# Fitting a helical minibinder to a hydro-lyase beta subunit

How can a small protein cover a greasy surface while satisfying the polar groups around it? That was the problem posed by this site on the beta subunit of a Bacillota Fe-S hydro-lyase (tartrate/fumarate subfamily), where valines, leucines and exposed glycines lay among tyrosines and charged side chains.

The target, possibly a single domain of the protein: MYKKQINTPLTDEVIADLHVGDHVSLNGKLYTVGDAAHKSLVQYIGQGKQLPFSLANQVIYYAVATPPPPGRIVGSVGPTTATRMDCYTPTLLAQGLKGVVAKGYRSAEVTQAMREHRAVYFGAVCGVAALLSRYIKSVRLAAFPGLGAEAVYEYTVADFPVVVINDIHGGDLHLEGRRVYALNQAT

The starting binder: SRFKNMTPEERREERRRIRRLILFWLHAEDQITDEEFADIFSGAPNLSPRAREYIRVIDELLKEIEQ

Computed backbone of the complex, before any changes:
């Protein structure tokens, strides 16, 4: 088996065994956090309010789902571009967040903060939202019901496919991919 | 080469890892769309011309690295 099976919440032992480029199946809870939910979480933290759910050892998925079609528990739920959340990320890491699932780059500042807090950045394997929804087995409203579709939802997932983009060892999938590709193109 | 002391299984996994490295980087650089990314990763038969060209380049790179 070339795909690592990982349970959430993440433990330090699991995190230390994850390396850039690992193909991973996530099993357990993921929490959806879009733009509005990020802002609300950071506002709660800045005000000293108790968070409506624990971030400790959790994995958040940068996504907002579309309404579910008839007979489905969730609609399309593809990842959002990670850099949009860079300004919020260090604050959430300080609350014990251990994983993020999204797409695209993170800033060097965020990548450094993730290493310092021993957290992992995962890229979603499927870029098509409909394909990802089939790995979601149940959905529960977790926080901020007034945000509607932008509320925090707790997903229970099975075999949810991701690839490690930034590990705690200083690896960066995007930088390594660029270097390997550039070697072929530099002649 | 980096493949010299690998078993056949280790070589297959290293090839898969290299493909993931490049594919994710191309996607992060907006060189392929979300749909093209999904099609390449899943091995879809009807790839766009751009996706086919990237696969060809990646395969040629792997051939060179394995030497």
């Amino acid at each position: 088996m070339y795909k690592k099976q990982i349970n959430t919440p993440l433990t330090d032992e699991v995190i230390a065994d994850l390396h850039v480029g690992d193909h991973v199946s996530l099993n357990g809870k993921l929490y959806t956090v879009g733009d509005a939910a990020h802002k609300s979480l950071v506002q709660y933290i800045g005000q000293g309010k108790q968070l409506p759910f624990s971030l400790a050892n959790q994995v958040i998925y940068y996504a907002v789902a579309t309404p579910p079609p008839p007979g489905r528990i969730v609609g399309s739920v593809g990842p959002t571009t990670a850099t949009r959340m860079d300004c919020y990320t260090p604050t959430l890491l300080a609350q014990g967040l251990k994983g993020v699932v999204a797409k695209g780059y993170r800033s060097a500042e965020v990548t450094q903060a993730m290493r310092e807090h021993r957290a992992v950045y995962f890229g979603a394997v499927c870029g098509v939202a409909a394909l990802l929804s089939r790995y979601i087995k149940s959905v529960r409203l977790a926080a901020f019901p007034g945000l509607g579709a932008e509320a925090v939802y707790e997903y229970t997932v099975a075999d949810f496919p991701v690839v490690v983009i930034n590990d705690i060892h200083g690896g960066d999938l995007h930088l390594e991919g660029r270097r390997v590709y550039a070697l072929n193109q530099a002649t | 080469s980096r493949f010299k002391n690998m078993t056949p299984e280790e070589r297959r996994e290293e090839r898969r890892r290299i493909r993931r490295l490049i594919l994710f980087w191309l996607h992060a650089e907006d060189q392929i769309t979300d749909e093209e990314f999904a099609d390449i990763f899943s091995g879809a038969p009807n790839l766009s011309p751009r996706a086919r060209e990237y696969i060809r380049v990646i395969d040629e790179l792997l051939k060179e690295i394995e030497q």

The binder had three helices. The first ran across the site beside the target's L173–N184 helical stretch, the second reached target K103 and V125, and the third lay near target V180 and Y181.

All structures and outcomes here were computed, with each verdict coming from a predicted interface and none from an experiment. Each variant was compared with its parent, the best design up to that point. Substitutions always refer to the binder.

## 1. F24→Y

Computed binding went down sharply with F24→Y. In the parent, this helix 1 ring sat against target G123, V163 and L173, whereas the variant could not be placed reliably. Tyrosine adds only a hydroxyl, which suggests that this largely nonpolar spot had no room or no hydrogen-bond partner for it.

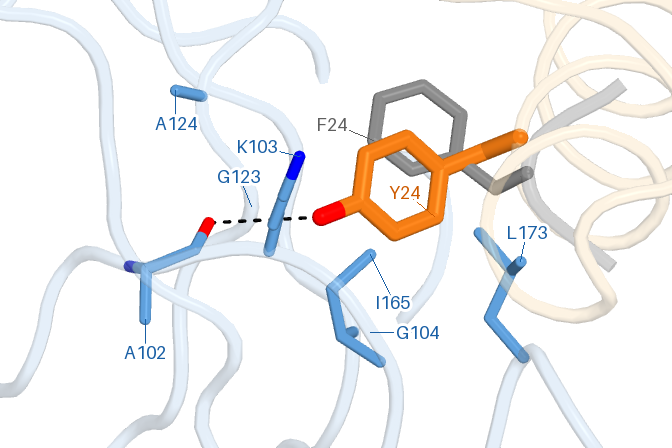
F24→Y near target K103, G123, I165 and L173, with the old side chain in gray, the new one in orange and target residues in blue. In every panel, a dashed line is a polar contact in that particular model; the text goes by what most predictions agree on, which may be fewer bonds.

## 2. E9→D + A38→L

The pair E9→D + A38→L scored far below the parent. Binder position 9 made no lasting target contact either way. On helix 2, A38 had grazed target G127 and V128, while leucine pressed against G127 and L131. Binder D34 gained target C126, but binder H27 lost target K103. The added bulk may have shifted the fit, though neither substitution was tested alone.

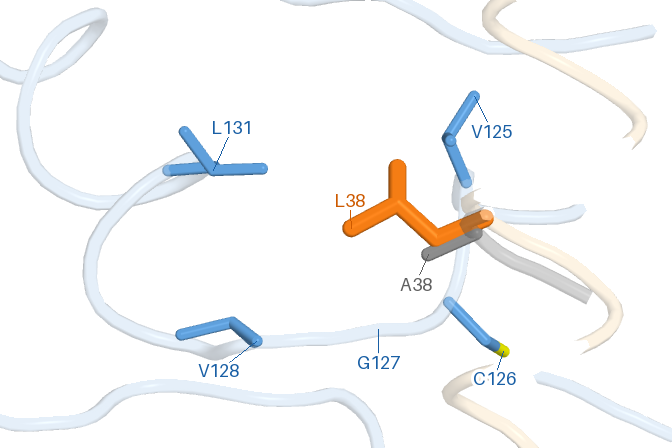
A38→L beside target G127, V128 and L131.

## 3. R17→G

R17→G made a much poorer predicted binder. The helix 1 arginine had rested on target G21 and formed a salt bridge with target E176, and without it no dependable binding mode emerged. Glycine removes both reach and charge and tends to destabilize helices, so any of these could have contributed.

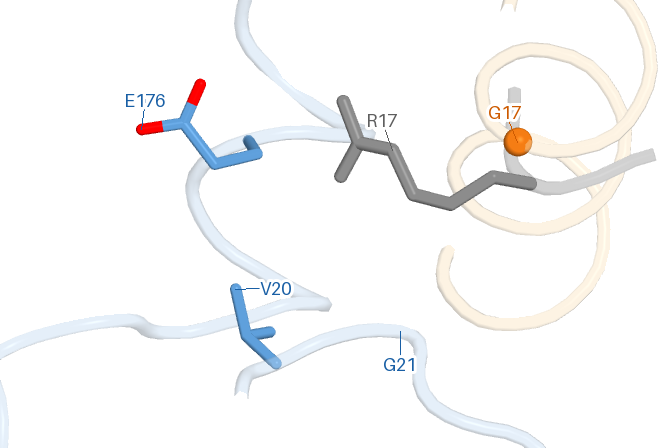
R17→G near target V20, G21 and E176.

## 4. D34→I

The calculation strongly disfavored D34→I. From helix 2, the aspartate had paired with target K103 and touched G127. The variant's position on the target was uncertain. A plausible reading is that isoleucine put a hydrocarbon where the lysine needed a countercharge.

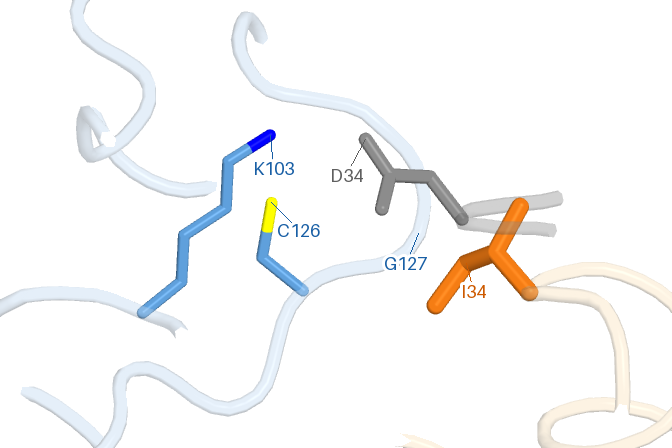
D34→I with target K103, C126 and G127.

## 5. F24→D

With F24→D, the modelled interface deteriorated badly, and no trustworthy arrangement remained. Aspartate is too short to replace the ring against target G123, V163 and L173, and its charge would probably be costly to bury there.

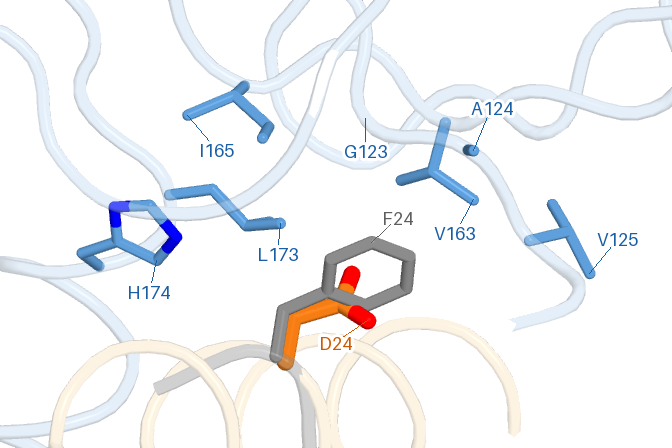
F24→D, laid onto the earlier design's pose, among target G123, V163, I165 and L173.

## 6. I32→L

I32→L scored above the parent and was carried forward. Neither side chain, in the loop after helix 1, held a steady contact with the target. Elsewhere, binder L21 gained target G177 and V180, while binder F41 lost target H23. The benefit was presumably indirect, perhaps a change in how the loop seated the helices.

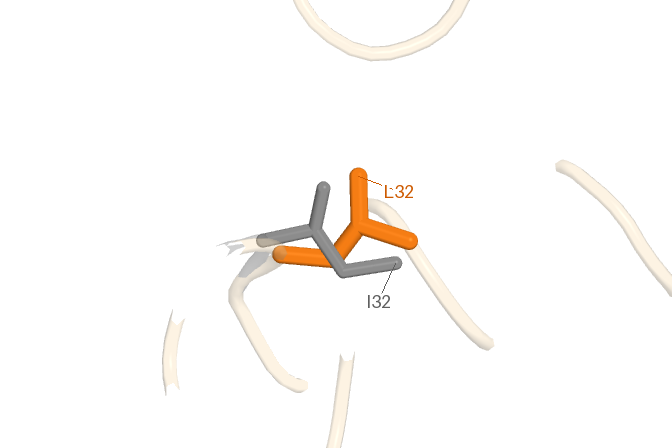
I32→L, with no target residue close enough to be drawn.

## 7. H27→E

Computed binding was essentially unchanged by H27→E, and the parent was retained. The helix 1 histidine had leaned on target K103. Glutamate might have been expected to pair with that lysine, but the binder adopted a different pose, with E27 against target Y181. A similar result thus concealed a different interface.

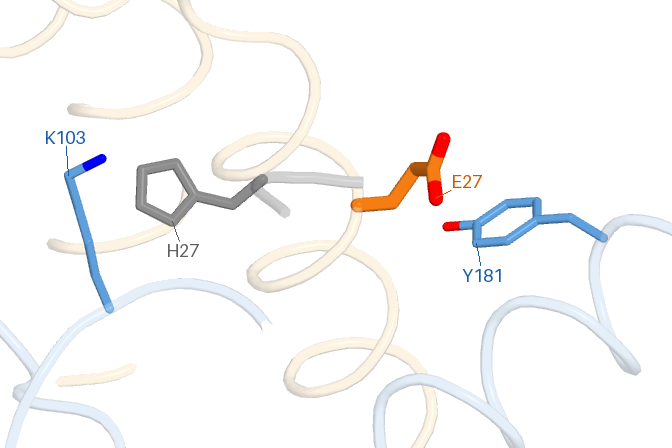
H27→E with target K103 and Y181.

## 8. R12→E + I65→L

The modelled interface improved with R12→E + I65→L, giving a new parent. Binder position 12 stayed clear of the target. At the end of helix 3, I65 had brushed target V180, and leucine brushed L183 as well. Meanwhile, binder L21 lost target G177 and V180. These contacts hardly explain the gain, which cannot be assigned to either substitution.

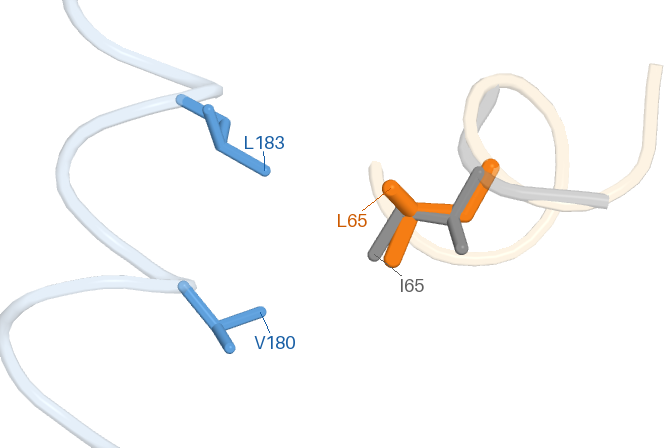
I65→L beside target V180 and L183.

## 9. H27→E + D59→R

H27→E + D59→R gave a poorer predicted binder. Once again the pose changed, and binder position 27 traded target K103 for Y181. Position 59, on helix 3, did not engage the target with either charge. It is tempting to blame D59→R, since H27→E had been neutral, but that earlier test used a different parent.

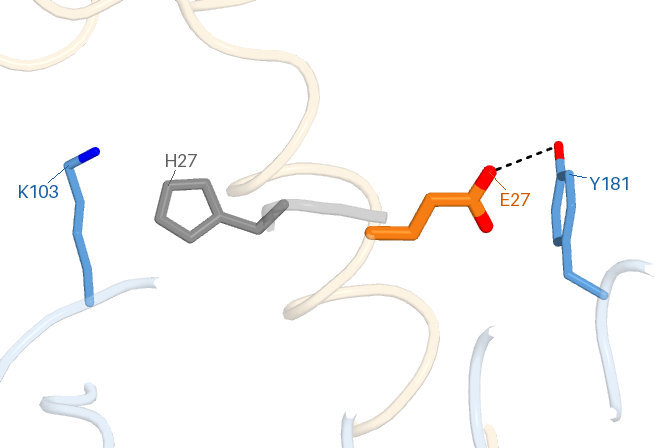
H27→E with target K103 and Y181.

## 10. L21→M + Q31→R

Computed binding went up with L21→M + Q31→R, and both were kept. On helix 1, L21 had touched target L173 and E176, and methionine extended this to G177 and V180. Its longer, flexible chain may have followed the target helix more closely. In the binder's loop, R31 just reached target Y181, where glutamine had made no steady contact.

The gain, which belongs to the pair, came even though binder R17 lost its salt bridge to target E176 and binder R20 lost target H23. That particular bridge was apparently dispensable.

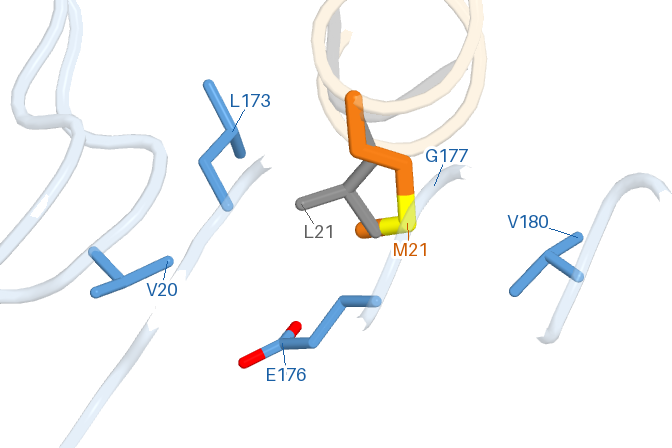
L21→M against target L173, E176, G177 and V180.

## 11. E29→W + V57→W

The calculation heavily disfavored E29→W + V57→W. Binder E29 had hydrogen-bonded to target Y105, which the tryptophan only skimmed. On helix 3, position 57 touched target Y181 before and after.

Other contacts were reshuffled. Binder M21 lost target G177 and V180, binder I22 moved from target Y181 to V180, and binder F37 and F41 gained target V125 and H23, respectively. The missing hydrogen bond, crowding by the large rings, or both could account for the drop.

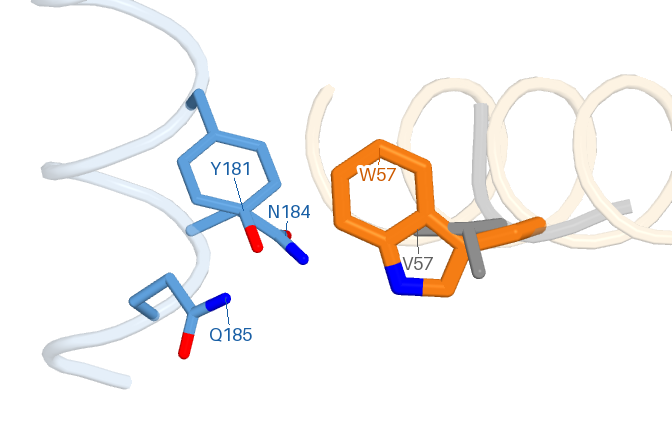
V57→W near target Y181, N184 and Q185.

## 12. W25→D + E29→L

W25→D + E29→L scored far below the parent, leaving the binder without a credible placement. Binder W25 had spread across target H174, G177, R178 and Y181, and both it and binder E29 had hydrogen-bonded to target Y105. Aspartate cannot cover that surface and leucine's side chain cannot hydrogen-bond, so packing and polar pairing were probably lost together.

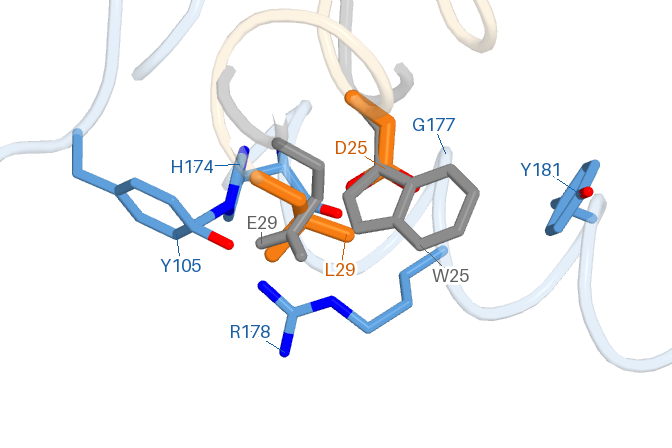
W25→D + E29→L with target Y105, H174, G177, R178 and Y181.

## 13. M21→I + H27→Q

With M21→I + H27→Q, computed binding went down. Isoleucine kept target L173, E176 and G177 but fell short of V180, while glutamine stayed against target K103. Binder F24 also lost a contact it had acquired with target I165.

Binder R2 and R17 gained salt bridges to target E176, and binder R20 regained target H23, without rescuing the result. This hints that nonpolar fit mattered more than extra ion pairs, although the substitutions were not separated.

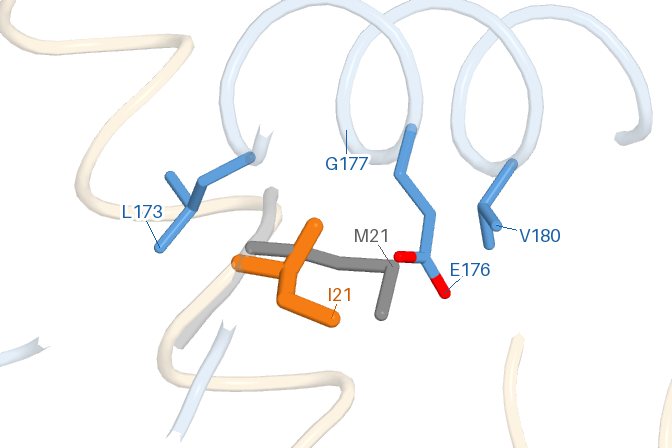
M21→I beside target L173, E176, G177 and V180.

## 14. F24→N

F24→N was a far poorer predicted binder, with no convincing docked structure. In this parent, the ring nestled among target G123, V125, V163, I165 and L173. Asparagine is neutral, so charge alone could not explain the losses at this position. Tyrosine, aspartate and asparagine all brought polar atoms to a spot that seemed to prefer hydrocarbon.

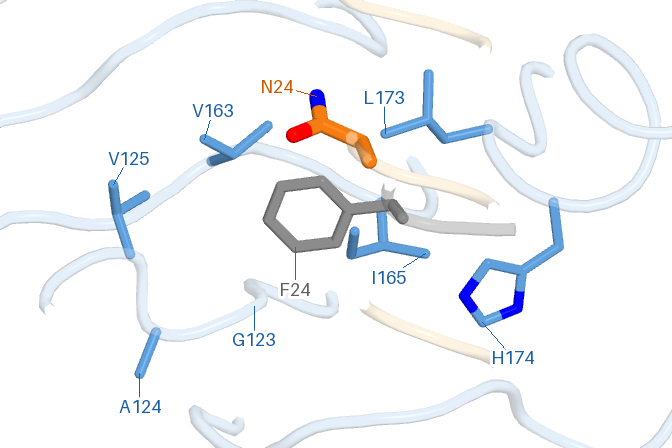
F24→N among target G123, V125, V163, I165 and L173.

## 15. F24→E + W25→F

The modelled interface deteriorated severely under F24→E + W25→F, and the binder's placement became unreliable. Glutamate introduced a charge where F24 had filled the target's nonpolar patch. Phenylalanine is smaller than W25 and lacks the ring NH needed to bond with target Y105. Given the other results at position 24, glutamate might have sufficed for the loss, so the effect of W25→F remains unknown.

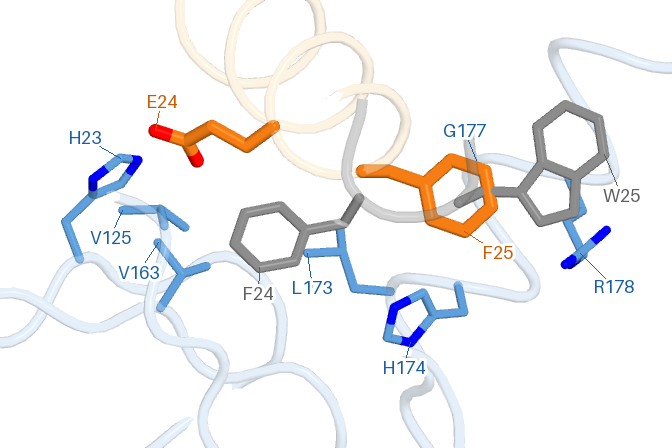
F24→E + W25→F near target V125, V163, L173, H174 and G177.

## What this target wants

The best design was variant 10, which carried R12→E + L21→M + Q31→R + I32→L + I65→L. It was a far better predicted binder than the start, with a confidently modelled interface.

Its sequence: SRFKNMTPEEREEERRRIRRMILFWLHAEDRLTDEEFADIFSGAPNLSPRAREYIRVIDELLKELEQ

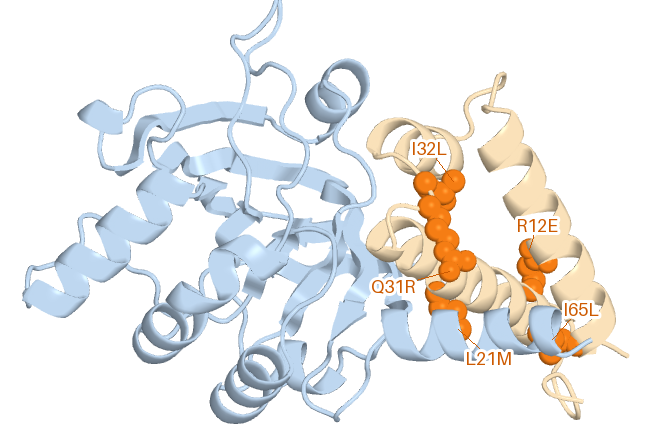
The final complex, with the target in pale blue, the binder in pale orange and side chains that differ from the start as orange spheres.

The predictions favor an interface centered on helix 1, with phenylalanine at binder position 24 against the target's V125, V163, I165 and L173. Paired substitutions gave less direct support for tryptophan at 25 along the target helix, glutamate at 29 bonded to target Y105, and a flexible nonpolar chain at 21 reaching target V180.

Around that center, the calculations favor an acid at binder position 34 facing target K103, and arginine over glycine at 17. In the final model, binder R17 bonded to the backbone of target V20 and paired with target D22, while binder R20 bonded to the backbone of target G21. Binder V57 and L61 covered the target's V180–N184 stretch, and leucine was preferred to isoleucine at loop position 32 despite making no steady contact.

The predictions argue most clearly against polar groups at binder position 24 and against stripping away R17 or D34. More tentatively, they disfavor added bulk at 38 and 57 and the loss of hydrogen bonds to target Y105.